Substitutions in a minibinder against a probable glycine cleavage system H protein

The target is the probable glycine cleavage system H protein from Candidatus Bathyarchaeota archaeon.

Target sequence: MMKNRNIPSDLLYTSNHEWVRIVGDEATIGITSYAQDYMRGILSMELPEPGRRVRRNEAIATVETAKTVLEVFSPLSGLVLQVNLNLVNRPLLIGQDPYGEGWIAKLKIENVSEVAELFDADRYRRYVEEMPEPMNISERNY

Starting binder, 80 residues: GEEEDERELERLERLYARAQEINNRLADAAIDIYENGKDPASQAALRPLKKEQRPVYREMRELWAQIFAVKERLERRRRQ

Predicted starting complex, target first:
Amino acid sequence: MMKNRNIPSDLLYTSNHEWVRIVGDEATIGITSYAQDYMRGILSMELPEPGRRVRRNEAIATVETAKTVLEVFSPLSGLVLQVNLNLVNRPLLIGQDPYGEGWIAKLKIENVSEVAELFDADRYRRYVEEMPEPMNISERNY
Amino acid sequence: GEEEDERELERLERLYARAQEINNRLADAAIDIYENGKDPASQAALRPLKKEQRPVYREMRELWAQIFAVKERLERRRRQ
Repeated sequence: MMKNRNIPSDLLYTSNHEWVRIVGDEATIGITSYAQDYMRGILSMELPEPGRRVRRNEAIATVETAKTVLEVFSPLSGLVLQVNLNLVNRPLLIGQDPYGEGWIAKLKIENVSEVAELFDADRYRRYVEEMPEPMNISERNY
Repeated sequence: GEEEDERELERLERLYARAQEINNRLADAAIDIYENGKDPASQAALRPLKKEQRPVYREMRELWAQIFAVKERLERRRRQ
């Protein structure tokens, strides 16, 4: 049985487990609760700098864990307006409050047509529910 | 056609399983060093190992996105 996980209905999603909240021409970006199963033992993060212009699918942040380095890709082309500096000292916020205090960056959207390529919550739910379970992560509980 | 999509799905699933196996082996090695290697030399070995893993993990995720797209196409055909 797949774990019941929060997938807010008002957000958009990528196949790389990023979420997007759009208000006007601004997008807030973070990592979904499904990505957090791979994030036990968070060691460090690299955040983008405000003022950087990024393209859709460009890597904008990394999360280093005991297992791997997760790349965060920009869901949309835009200008980085703000980054969540709280993550520098408290990276566990990404797992504890992924859709709230765990946000990573805010962009000014520069290509609105790219929004049509994002998953809505229903499609993202199907996407993650059909995904094979990774190697016995529950047995390696960290 | 449907048979072509079923063959493509099987191919992608085999590629995904292989990528997952490699990723898991590299992740296990990284975890063993992280938990057991406190000295600077052991910690220095983590970075190249994770650097090797990074593209494998990316490929694994990209393969799942492709698998999902094929599964969606098959579902649409079977409903018609």

All structures and effects on binding described here are computed, and none has been checked by experiment.

Step 1 changes R to H at position 54, in the binder's second helix. The binder bearing this substitution is predicted to engage the target about as tightly as the running best, here the starting design. R54 rests against target V69 and E71 and forms a salt bridge with the latter. The shorter H54 loses V69 but hydrogen bonds to E71, while binder K50 gains contact with target K67. The new contacts may make up for the lost ones. The substitution is not kept.

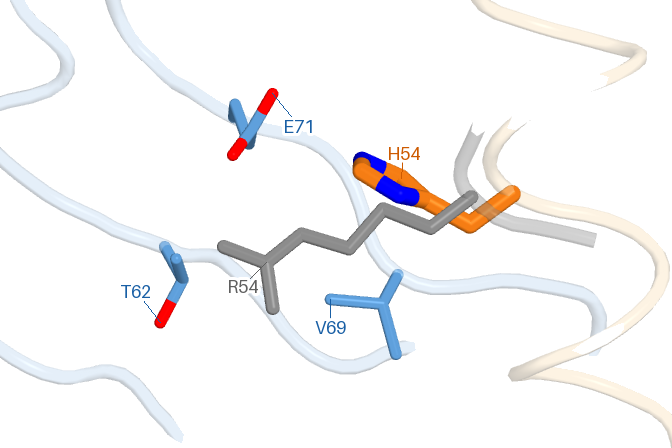
R to H at binder position 54 beside target T62, V69 and E71, with the old side chain gray, the new one orange and target residues blue. Here and below, any dashes link polar atoms that lie close in one sampled model; the discussion ignores those that don't recur across predictions.

Step 2, A to S at position 65 in the second helix, leaves predicted affinity about where it was. Both side chains only graze target S15 and Y127, so the added hydroxyl seems to find no useful partner. Elsewhere, the salt bridge from binder D28 to target R140 drops out at no evident cost. The running best retains A65.

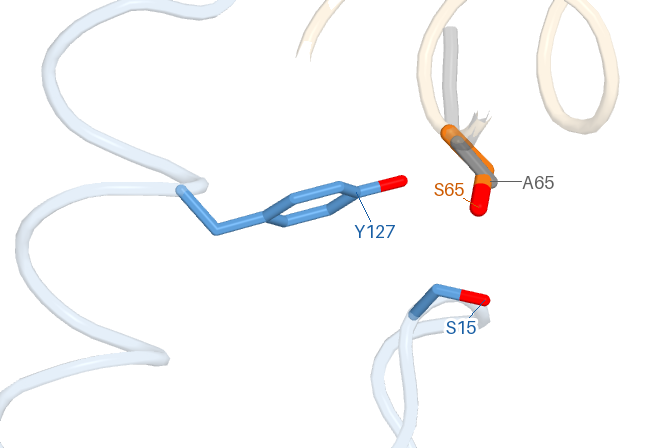
A to S at binder position 65, with target S15 and Y127.

Step 3 combines Y to M at position 34, in the first helix, with K to Q at position 50, in the second. The variant's computed affinity declines relative to the running best. Y34 lies against target L43 and A66, whereas methionine holds only A66. K50 forms a salt bridge with target E64 and a hydrogen bond to the backbone of target T65, and the neutral glutamine makes neither. Binder F68 also loses contact with target E130. Giving up either the broad ring or the positive charge could explain the decline, and this step cannot separate them. Both substitutions are dropped.

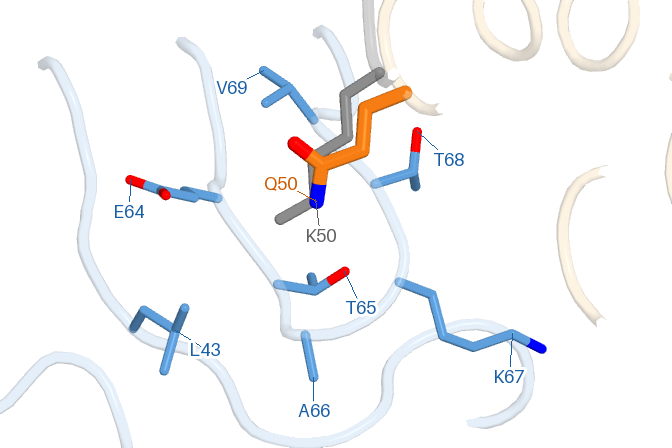
K to Q at binder position 50, among target residues including E64, T65, A66 and V69.

Step 4 changes A to S at position 27 and A to V at position 30, both in the first helix. Modeled binding is worse than that of the running best. Each alanine lightly brushes the target loop around K67. Afterward, S27 has no lasting contact and V30 presses on that lysine. Binder N24 comes away from target M135, binder Y34 leaves target L43, and binder Q53 loses its hydrogen bond to the target K67 backbone. The branched valine may crowd the loop, or the polar serine may fit poorly, but neither is tested alone. Both alanines stay.

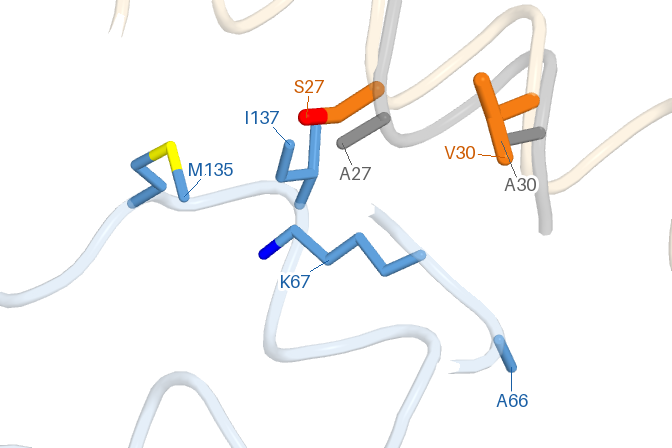
A to S at binder position 27 and A to V at position 30, with target A66, K67, M135 and I137.

In step 5, with R changed to K at position 58 in the second helix, the binder is expected to bind about as strongly as the running best. R58 forms a salt bridge with target E71, while the shorter lysine only skims target E71 and F73. The bridge from binder D28 to target R140 and the bond from binder Q53 to the target K67 backbone also go. These polar links appear to contribute little here. The substitution is not carried forward.

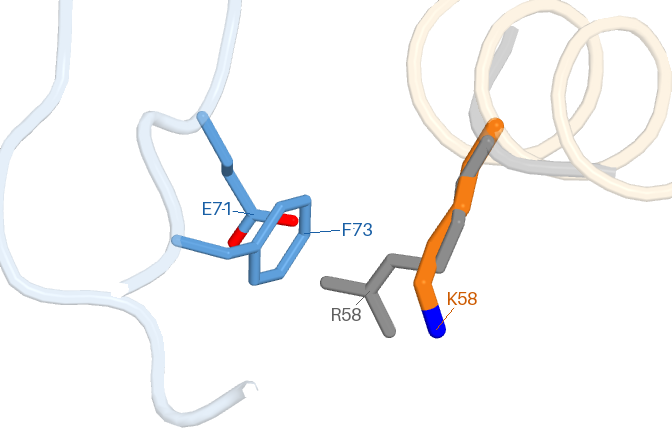
R to K at binder position 58, with target E71 and F73.

Step 6 changes F to Y at position 68 in the second helix. This binder is predicted to engage the target far less tightly than the running best does. F68 nestles against target R123, R126, Y127 and E130, but tyrosine keeps only Y127 and E130. Binder R61 and W64 also lose their hydrogen bonds to the target backbone, at N16 and Y127 respectively. Tyrosine adds just a hydroxyl, so the site probably lacks room or a bonding partner for it, and the misfit may shift the helix. F68 stays.

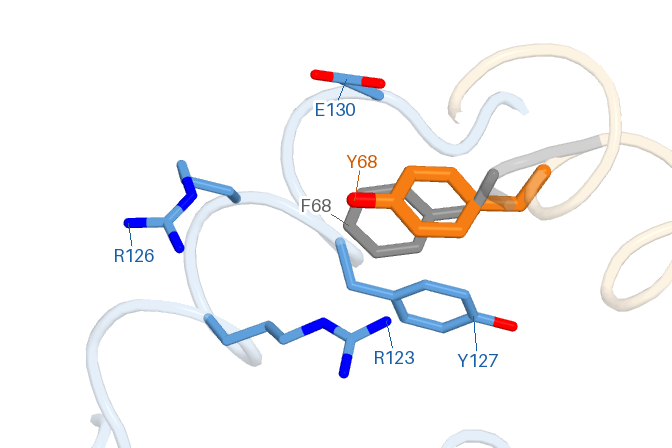
F to Y at binder position 68, with target R123, R126, Y127 and E130.

Step 7, E to V at position 35 in the first helix, has little effect on computed affinity. Glutamate and valine both lean on target Y142, and binder K50 picks up contact with target K67. The contact with Y142 apparently does not depend on a negative charge. The running best is unchanged.

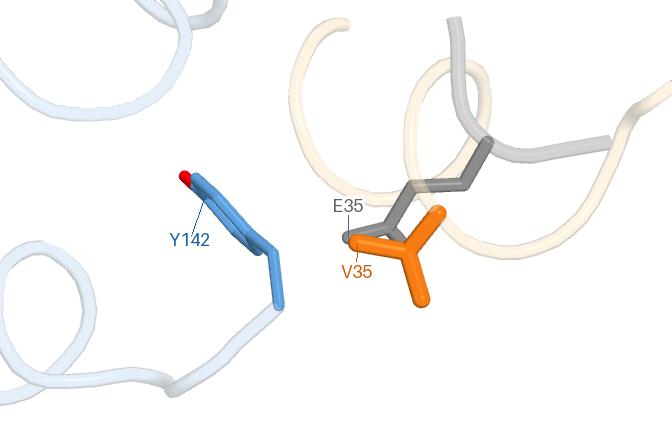
E to V at binder position 35, with target Y142.

Step 8 changes I to R at position 67 in the second helix. In silico, the variant's affinity improves over the running best. Isoleucine has no consistent contact with the target, whereas the long, positive arginine reaches target E130 and forms a salt bridge. Binder K71, a helical turn away, now pairs with the same glutamate. Binder F68 trades contact with target E130 for target F119, and binder Q53 loses its bond to the target K67 backbone. The gain plausibly comes from matching an acidic residue at the edge of the interface, perhaps helped by the new aromatic contact. This variant becomes the running best.

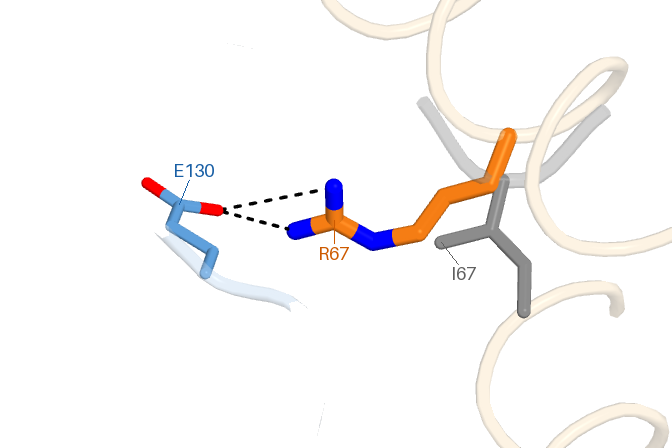
I to R at binder position 67, with target E130.

Step 9 pairs N to E at position 24 with I to L at position 31, both in the first helix. Predicted binding is better than that of the running best. Position 24 moves its contact from target M135 to P134, and position 31 keeps target K67 but lets go of target Y142. These contacts do not readily explain the gain, and neither substitution can be credited alone. Both are carried forward alongside R67.

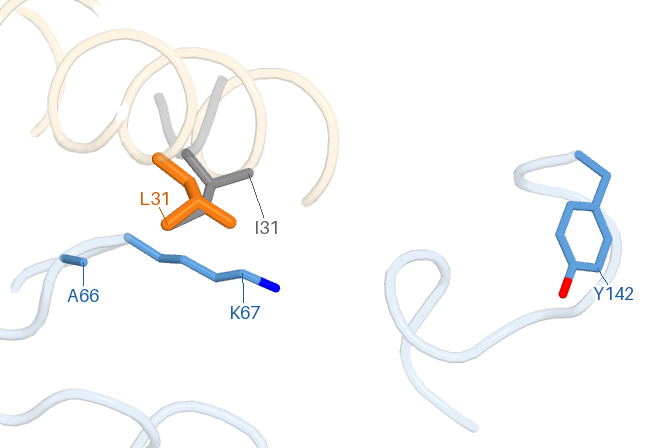
I to L at binder position 31, with target A66, K67 and Y142.

In step 10, with R changed to N at position 61 in the second helix, the binder is expected to hold the target about as strongly as the running best. R61 lies against target N16 and hydrogen bonds to its backbone. The shorter asparagine makes only glancing contact with target N16, H17 and Y127, which suggests that the arginine's bond is dispensable. R61 remains in place.

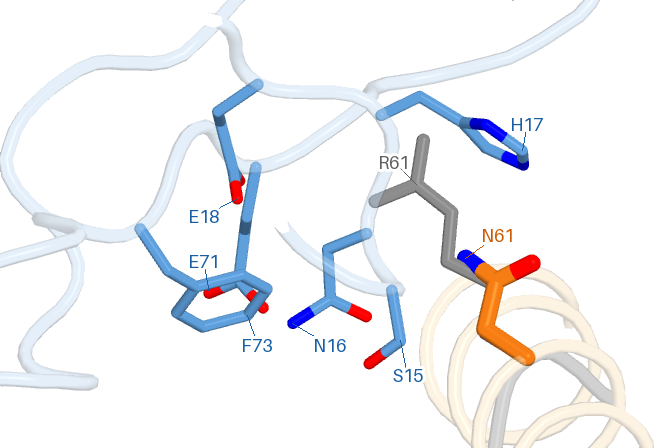
R to N at binder position 61, with target residues including S15, N16, H17 and E18.

Step 11 combines R to H at position 54 with F to M at position 68. The binder bearing both is predicted to engage the target far less tightly than the running best does. Beforehand, R54 meets target V69 and E71, and F68 sits among target F119, R123, R126 and Y127. The variant cannot be placed reliably on the target, so its contacts are unknown. Since H54 is tolerated in step 1, suspicion falls on exchanging the flat, rigid ring for a flexible methionine. That remains an inference, because M68 is not tested alone and the binder has changed since step 1. Neither substitution is kept.

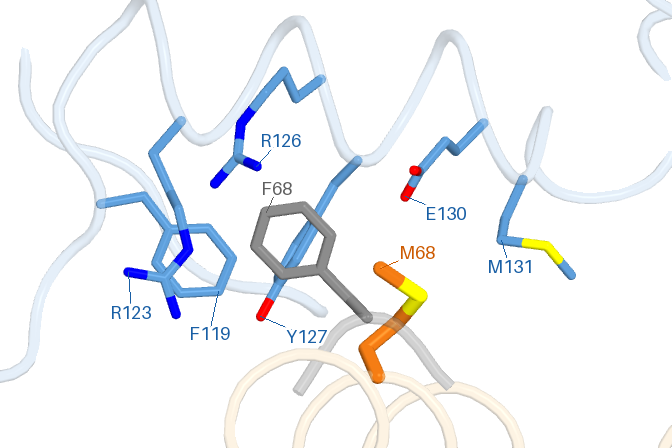
F to M at binder position 68, with target F119, R123, R126, Y127, E130 and M131.

Step 12, W to L at position 64 in the second helix, compromises predicted affinity. Tryptophan spreads across target Y127, E130, M131 and P132 and donates a hydrogen bond to the Y127 backbone. Leucine, smaller and without a side-chain donor, keeps only the packing against Y127 and P132. Binder R67 swaps its salt bridge with target E130 for a backbone hydrogen bond, and binder E24 and Y57 lose target P134 and Y38 respectively. Binder Q53 regains the target K67 backbone and binder R58 meets target F73, but this seems too little to replace the large ring. W64 stays.

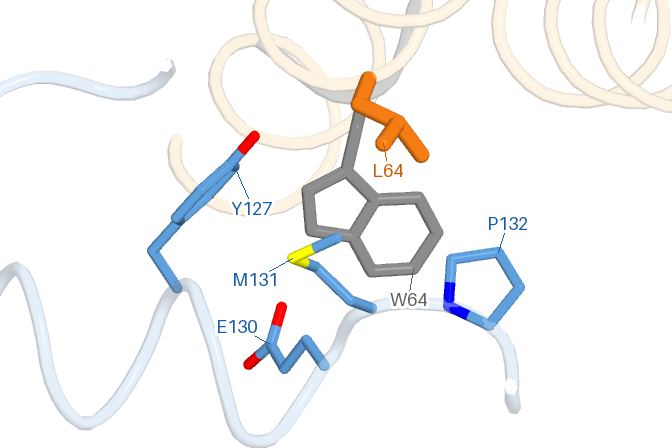
W to L at binder position 64, with target Y127, E130, M131 and P132.

Step 13 changes A to E at position 69 in the second helix. The variant's computed affinity is on par with the running best. Although next to binder F68, neither residue makes lasting contact with the target, probably because the turn of the helix points this position away. The substitution is not kept.

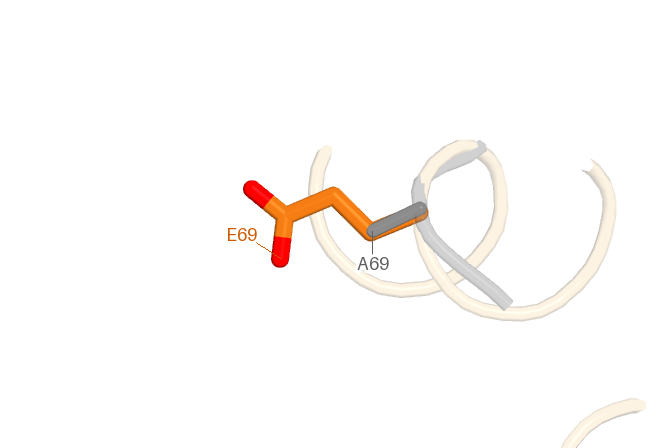
A to E at binder position 69, with no target residue near enough to be drawn.

Step 14 changes N to Q at position 23 in the first helix. Modeled binding is better than that of the running best. Neither amide touches the target consistently, so any effect is presumably indirect. Binder Q53 recovers its hydrogen bond to the target K67 backbone, binder Y57 gains one to target T68, and binder R61 settles against target S15. Meanwhile, binder R54 loses its salt bridge to target E71, and binder K71 no longer packs against target E130. A small adjustment in how the helices sit could account for this, though the contacts do not show why a longer side chain would cause it. Q23 joins the running best.

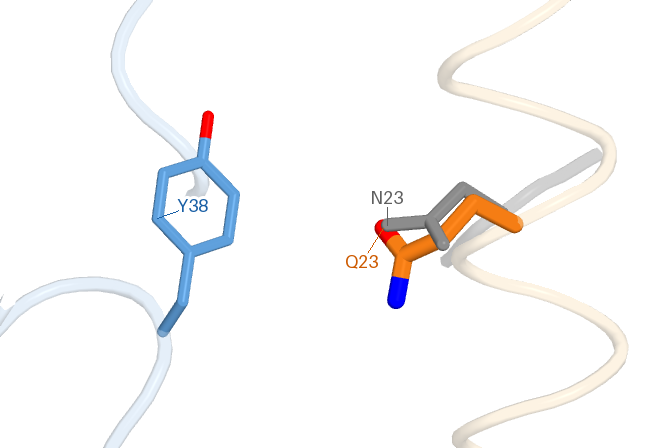
N to Q at binder position 23, with target Y38.

In step 15, with R changed to N at position 61 on this updated binder, binding is expected to be about as strong as that of the running best. R61 now rests on target S15 and N16, while asparagine contacts N16 and hydrogen bonds to it. As in step 10, this target loop seems to accept either a long charged side chain or a short neutral one. R61 is retained.

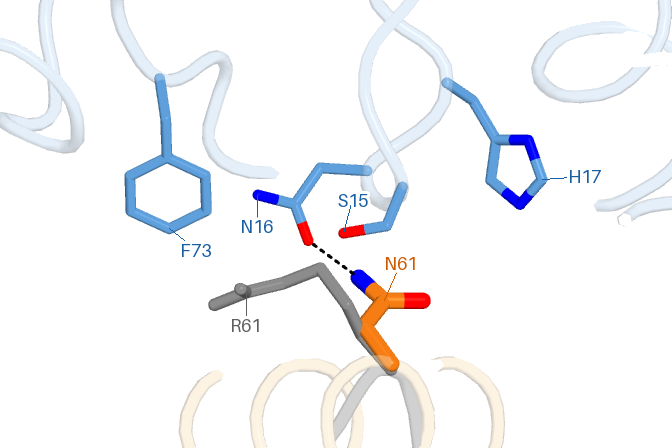
R to N at binder position 61, with target S15, N16, H17 and F73.

Step 16 changes Q to S at position 20 in the first helix. The resulting binder is predicted to engage the target about as tightly as the running best does. Glutamine only brushes target Y38, P132, E133 and P134, and serine makes no persistent contact, so there is apparently little to lose. The substitution is not kept.

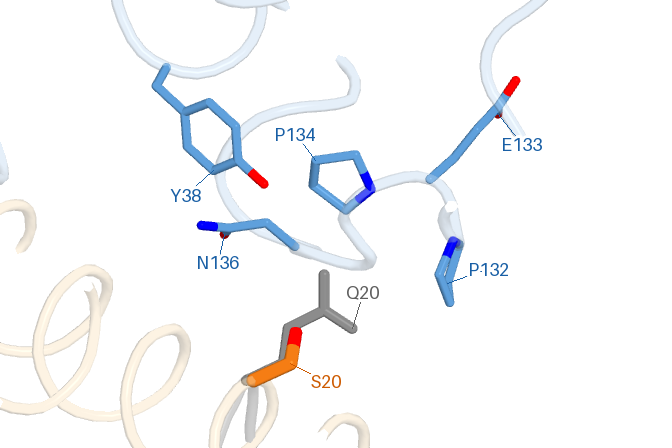
Q to S at binder position 20, with target Y38, P132, E133, P134 and N136.

The overall best is the design from step 14, which is predicted to bind far better than the start. It carries N to Q at position 23, N to E at position 24, I to L at position 31 and I to R at position 67. In its confidently modeled interface, binder E24 lies against target N136 and I137 and joins binder D28 in pairing with target R140.

Final sequence: GEEEDERELERLERLYARAQEIQERLADAALDIYENGKDPASQAALRPLKKEQRPVYREMRELWAQRFAVKERLERRRRQ

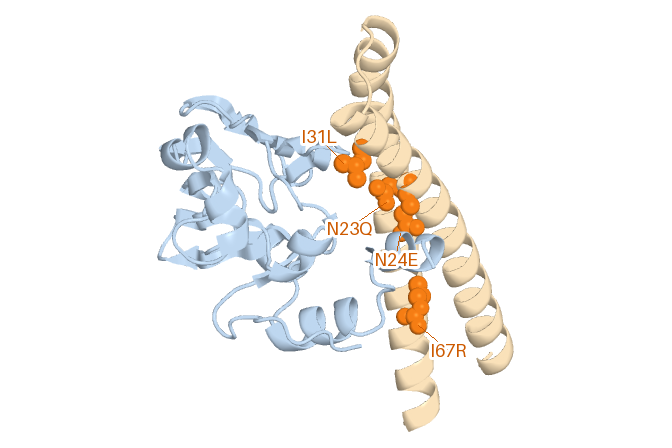
The whole final complex, with the target pale blue, the binder pale orange and the side chains that differ from the start as orange spheres.

Against this target, the predictions most clearly favor aromatic side chains on the binder's second helix. Phenylalanine at 68 fits among target F119, R123, R126 and Y127, and tryptophan at 64 covers target Y127 and E130 to P132 while bonding to the backbone. They also favor complementary charges around these rings, with binder R67 and K71 facing target E130 and binder E72 facing target R123 and R126. Of these charges, only R67 is tested directly. On the first helix, the preference is for glutamine at 23 and for glutamate at 24 together with leucine at 31.

Around the target loop at K67, the best model keeps small alanines at binder positions 27 and 30, tyrosine at 34, lysine at 50, and hydrogen bonds from binder Q53 and Y57. Binder positions 20, 35, 54, 58, 61, 65 and 69 tolerate the substitutions tried, without benefit. The predictions argue against tyrosine at 68 and probably methionine there too, against leucine at 64, and against the binder pairs M34 with Q50 and S27 with V30.